The target is a response regulatory domain-containing protein from Novosphingobium, and the sequence used here may be just one domain of it. The binding site is a largely helical surface bordered by loops, and the binder is a 123-residue nanobody. Every structure and every verdict on binding below comes from calculation, with no experimental measurement behind it.

Target sequence: MGQSCCPNDGCRVLVLDDEPLILLDLEFAVEDAGCVPLTALELAEALAIAESEHIVAAILDVSLAHGQTCAPVAKALAERGVPYVLHTGDLDRMDEAVRKLGGVLVPKPTPAAVVVSRALEGVTLRQGA

Starting nanobody: QVQLVESGGGLVQAGGSLRLSCAASGFTVERASGGWYRQAPGKEREFVAAISRTGGRTYYADSVKGRFTISRDNAKNTVYLQMNSLKPEDTAVYYCAVRISRYSSSENSGDYWGQGTQVTVSS

Predicted complex (target, then binder):
Amino acid sequence: MGQSCCPNDGCRVLVLDDEPLILLDLEFAVEDAGCVPLTALELAEALAIAESEHIVAAILDVSLAHGQTCAPVAKALAERGVPYVLHTGDLDRMDEAVRKLGGVLVPKPTPAAVVVSRALEGVTLRQGA
Amino acid sequence: QVQLVESGGGLVQAGGSLRLSCAASGFTVERASGGWYRQAPGKEREFVAAISRTGGRTYYADSVKGRFTISRDNAKNTVYLQMNSLKPEDTAVYYCAVRISRYSSSENSGDYWGQGTQVTVSS
């Protein structure tokens, strides 16, 4: 297991979570894996990143403030072929629309390093390199 | 063993400033992200500010951006909240929180909270 995501150049990983302490925990784990975190606390910021930035993977909190979900971000990423993890506290009640968009389901709580590892598994499979 | 003790709260006139301190023990703050939350009477606890383990990244609630600054002093094992241009709407009990990360698949990092310190801003 000597493979890291981005040993020589910043592979960007989008991280969306409306709980800032969780977001910071994940940010560190992305950096520790050798990748560059692009973090967002809100849906609109995450969507802008998903639509405009070159990212290789994403970690998406499913339930956000004001009854919002990560569905628009997941849809944008799916359209670009970018793998993502759905980081959720309630697997039994997850929005069917979000579930149908695909992605790897990772429950809360899961250690941040493990969440990042699951997101990066998708990069390896999709890039084929 | 993990303990967080807030201090620095009190009564202040609108437009004034206060500096809150969160002294930590039972772990080194270098291994934890720190945050401040607040709860006004009859309202839900809300996020105020957060700071990364290294201090290189900070987050603020929109209602406090430009007025509040979170910082850390790892040598003193302490997280701070500098509150400037205080408004009556900032009146609340302020809570320090930390999140300690783990590397293994054991239980997730612990979220730990202080007892809170009262901030009252009079007009």

Residues are numbered sequentially along each chain, with no antibody numbering scheme. The core of the site is a helical stretch of the target that presents nonpolar P20, L21, I22, L23, L24 and F28 alongside acidic D25, E27 and E31. Target A112 and the loop residues L41, P109 and P111 complete it.

In the starting model, the nanobody's CDR1 residue S33 rests on target L24, and framework F47 on target P20. From CDR2, R53 lies against F28, R57 forms a salt bridge with E27, and Y59 covers P20 and nearby leucines. From CDR3, R99 and S101 both engage D25. Each mutant is made from the current lead, initially this starting design, and compared with it. All swaps are in the nanobody.

The first mutant is I51->L/S106->G. I51 in CDR2 only grazes target L24, and S106 in CDR3 has no stable contact with the target. Predicted binding is greatly reduced, and the calculation finds no reliable pose. Moving the branch of one side chain and removing another might disturb the shape of the loops, but the contacts offer no explanation.

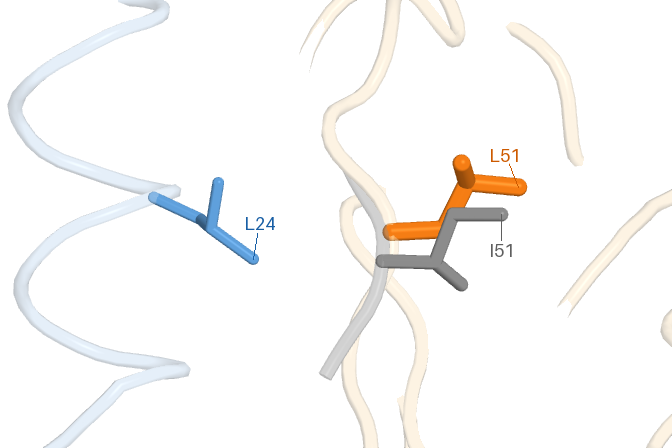
The I51->L swap near target L24, with the old side chain in gray, the new one in orange and the target's residues in blue. The close-ups each come from a single predicted structure, whose polar contacts are dashed; only those that persist from model to model count as bonds in the text.

S52->V/S101->N alters a CDR2 serine that brushes target L24 and a CDR3 serine that hydrogen-bonds to target D25. This mutant ranks far worse and cannot be placed on the target with confidence. Valine may crowd position 52, or the longer asparagine may miss the hydrogen bond, and the two possibilities cannot be separated.

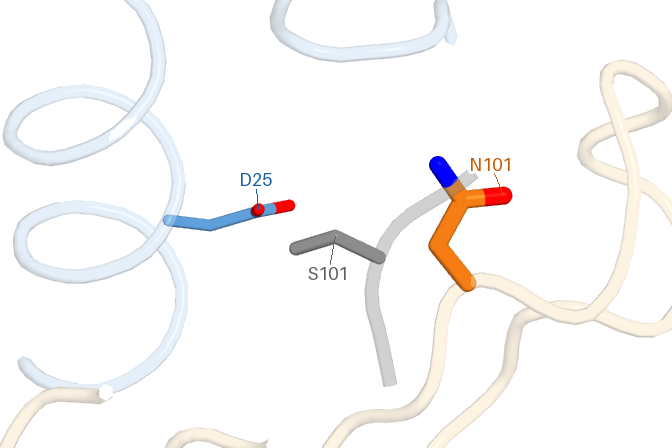
S101->N beside target D25, with the mutant laid onto the lead's pose.

In S52->E/A97->V, the same CDR2 serine changes along with CDR3 A97, which lightly touches target L21. The calculation strongly disfavors the pair and gives no dependable pose. Glutamate would bring bulk and negative charge close to target L24 and acidic E27, a plausible mismatch, although the added bulk at 97 could also contribute.

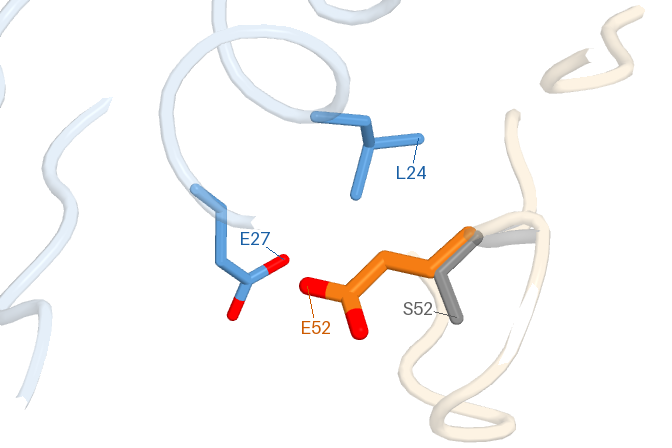
S52->E with target L24 and E27, the mutant superposed on the lead's pose.

S52->F/V98->Y puts aromatic rings at two positions of slight contact, S52 near target L24 and CDR3 V98 near target L21. The result is a much poorer predicted binder, again without a trustworthy pose. A hydrophobic ring can suit a leucine-rich surface, but only if there is room for it, and one or both positions may lack that room.

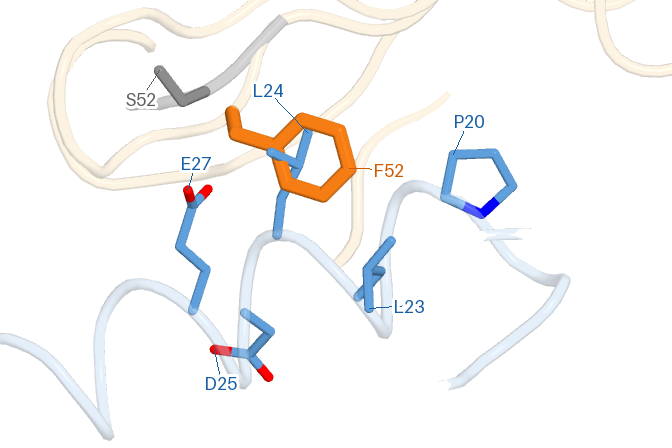
S52->F among target P20, L23, L24, D25 and E27, the mutant laid onto the lead's pose.

The mutant I51->L/R99->Y combines the CDR2 swap near target L24 with a change to R99, which lies against target L21, I22 and D25 and makes a salt bridge with D25. It ranks worse. Y99 packs against the same residues without the salt bridge, L51 still only grazes L24, and the nanobody's R57 loses its packing on L24. The cost could come from the lost charge pair or from a shift in CDR2.

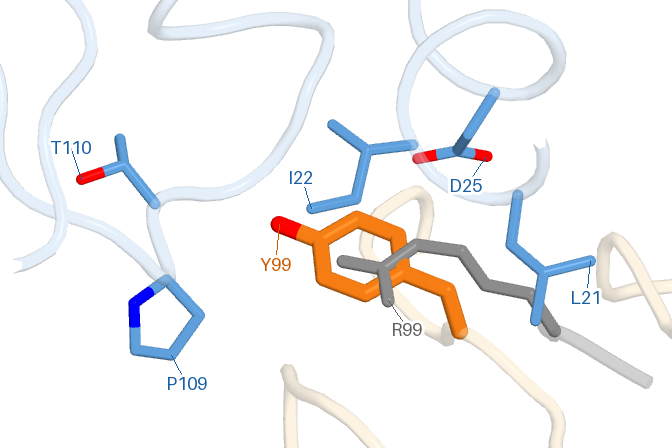
R99->Y with target L21, I22, D25, P109 and T110.

S104->F/N108->Y changes two CDR3 residues at the rim of the site, where S104 skims target P111 and N108 skims target P109. Predicted binding is reduced. F104 now lies against target F28, while Y108 finds no lasting partner. The loop may have to rearrange to make the new aromatic contact, at a cost that the contact does not repay.

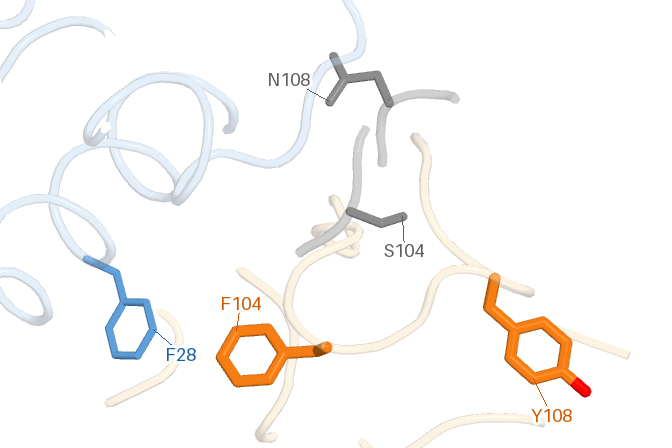
S104->F/N108->Y and target F28, with the lead laid onto the mutant's pose.

S52->L/Y103->K pairs the serine beside target L24 with a CDR3 tyrosine that has no consistent target contact. This mutant is heavily disfavored by the calculation, and no credible pose emerges. Valine, glutamate, phenylalanine and leucine at 52 have now all appeared in mutants that rank far worse. Each had a partner swap, but the pattern suggests that size is the difficulty.

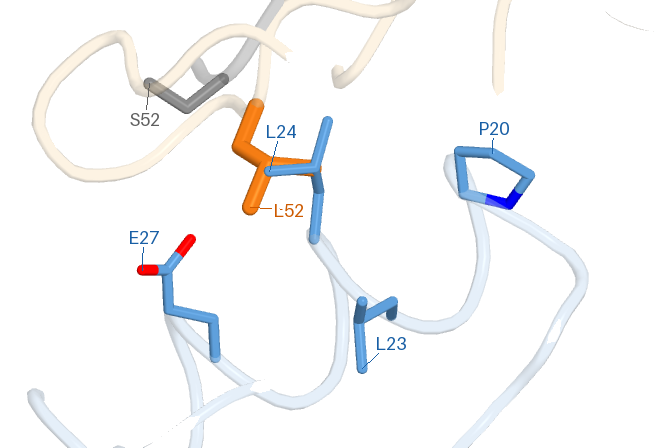
S52->L with target P20, L23, L24 and E27, the mutant superposed on the lead's pose.

The single swap V29->I lengthens a CDR1 residue that makes no regular contact with the target. Predicted binding is essentially unchanged, so the lead stays. I29 also remains clear of the target, which probably explains the tolerance. Elsewhere, the nanobody's Y103 gains a hydrogen bond to target D32 and packs against target A113, without any evident benefit.

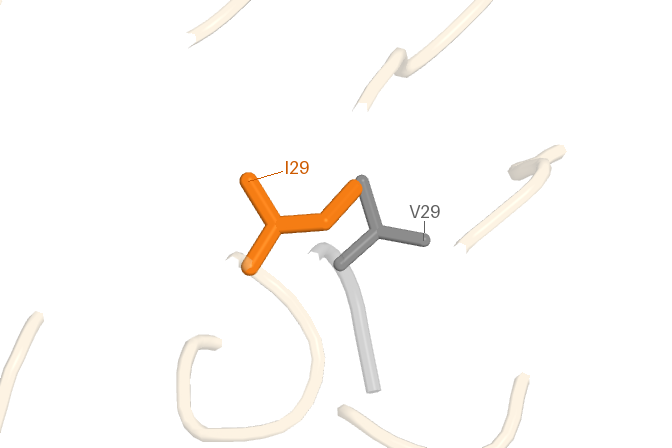
V29->I, with no target residue close enough to be drawn.

S33->Y replaces the small CDR1 residue that rests on target L24. The mutant is a far poorer predicted binder, with no well-defined pose. Here the effect belongs to a single swap. Serine already reaches the target helix, so a tyrosine ring probably has nowhere to go without pushing the two proteins apart.

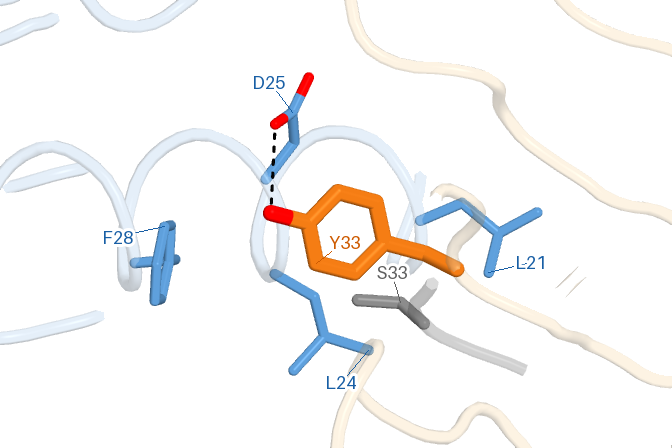
S33->Y with target L21, L24, D25 and F28.

S52->G/Y59->I shrinks two CDR2 residues. S52 grazes target L24, while Y59 covers target P20, L23, L24 and L41 and hydrogen-bonds to T39. Predicted binding is improved, and this mutant becomes the current lead. G52 still just touches L24, and I59 keeps P20, L24 and L41 while giving up L23 and the hydrogen bond. A compact aliphatic side chain may fit this nonpolar patch better, and glycine may let the loop settle closer, but neither swap can be credited alone.

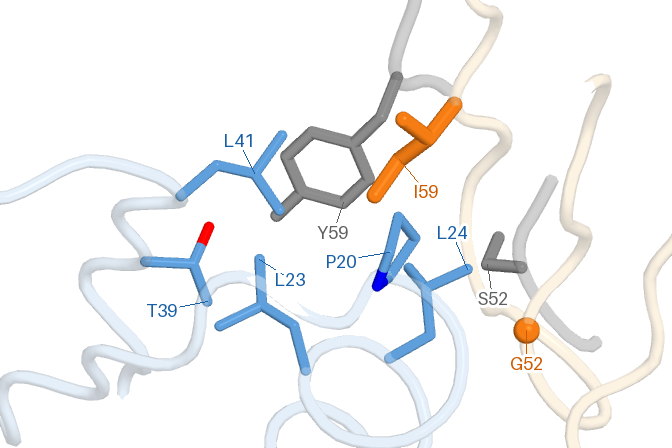
S52->G/Y59->I with target P20, L23, L24, T39 and L41.

G52->V/Y103->N changes the new glycine, still in light contact with target L24, and Y103, which in this lead lies against target A113. The mutant ranks much worse. V52 presses on target L24 and F28, and N103 only brushes A113. Meanwhile the nanobody's I59 loses target L41, and R99 loses its salt bridge to D25. Valine may act as a wedge, gaining local contact while loosening the rest of the interface, though the swap at 103 could share the blame.

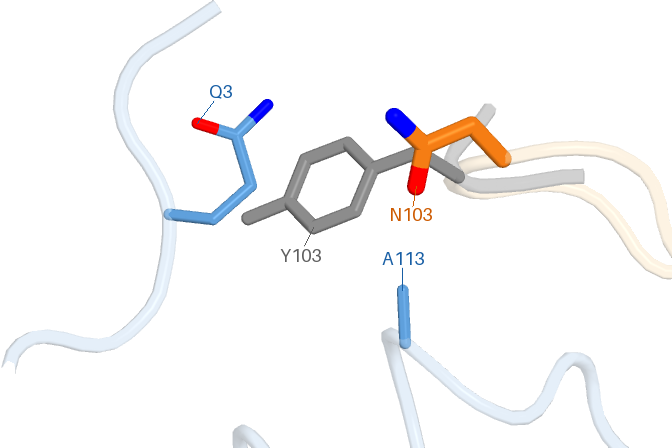
Y103->N with target Q3 and A113.

A50->N enlarges a CDR2 alanine that lightly touches target P20, L21 and L24. It is disfavored by the calculation. N50 packs against L24, and the nanobody adopts a different pose. An amide needs hydrogen-bond partners that proline and leucine side chains cannot supply, so both its polarity and its size may force the shift.

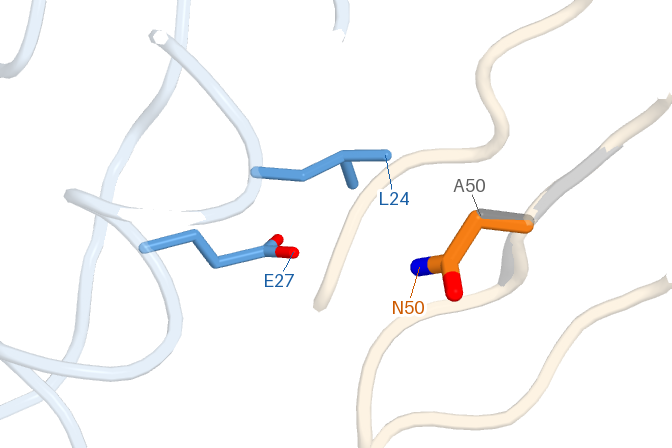
A50->N with target L24 and E27, the lead laid onto the mutant's pose.

R99->Y is now made alone, removing the arginine that lies against target L21, I22 and D25 and pairs with the charge of D25. This mutant is a better predicted binder and takes over as the lead. Y99 keeps the same packing partners, and its ring may cover L21 and I22 well enough to outweigh the salt bridge. The earlier mutant containing Y99 also carried I51->L and lacked S52->G/Y59->I, so either difference could account for its poorer rank.

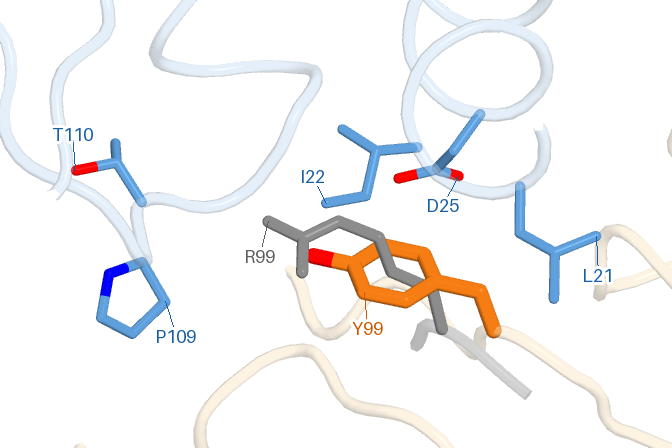
R99->Y as a single swap, with target L21, I22, D25, P109 and T110.

Y103->N is likewise made alone, at a residue that now only skims target P111. The ranking is about the same, and the swap is not carried forward. N103 makes the same faint contact, suggesting that little depends on this ring. That points to valine as the likely problem in G52->V/Y103->N, although the lead has changed in between.

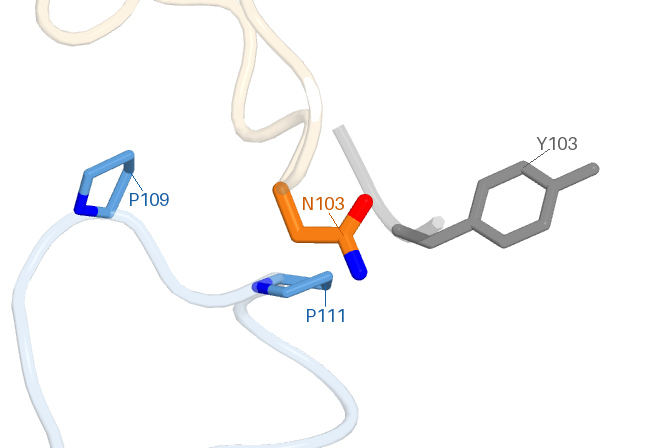
Y103->N with target P109 and P111, the lead laid onto the mutant's pose.

R57->S shortens a CDR2 arginine that lies against target L24 and E27, forms a salt bridge with E27 and hydrogen-bonds to T39. The calculation favors this mutant, which becomes the lead. S57 retains only a hydrogen bond to E27. Arginine is costly to immobilize and strip of water, so a short hydroxyl side chain may satisfy the glutamate more cheaply. The contacts alone do not explain the gain.

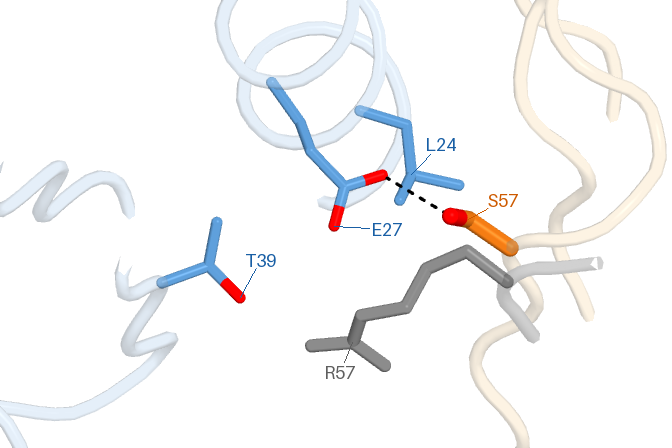
R57->S with target L24, E27 and T39.

The best design overall carries S52->G/R57->S/Y59->I/R99->Y. It ranks far better than the starting nanobody, and its interface is predicted with confidence.

Final nanobody: QVQLVESGGGLVQAGGSLRLSCAASGFTVERASGGWYRQAPGKEREFVAAIGRTGGSTIYADSVKGRFTISRDNAKNTVYLQMNSLKPEDTAVYYCAVYISRYSSSENSGDYWGQGTQVTVSS

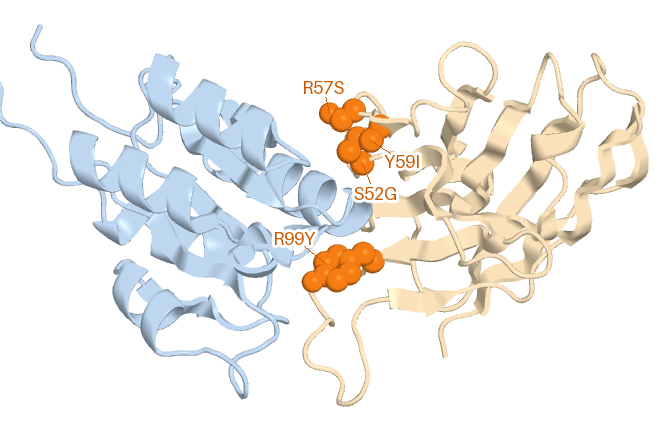
The final complex, with the target in pale blue, the nanobody in pale orange and the side chains that differ from the start as orange spheres.

The predictions favor a binder that fits closely over the target's nonpolar helix face. Framework F47 covers target P20, aliphatic I59 covers P20, L24 and L41, and aromatic Y99 lies across L21, I22 and D25. The nanobody's R53 and T54 rest against target F28. The target's acids are served by short, neutral hydrogen-bond donors, S57 for E27 and S101 for D25, and neither original salt bridge is needed in the final model.

Where the nanobody sits closest to the helix, the predictions favor small residues: alanine at 50, glycine or serine at 52, and serine at 33, which in the final model touches target L21 and hydrogen-bonds to the target backbone. Bulk at these positions is the main thing to avoid, even when it adds a contact. Leucine at 51 and aromatic rings at 104 and 108 appear only in disfavored pairs, while the single swaps at 29 and 103 make little difference.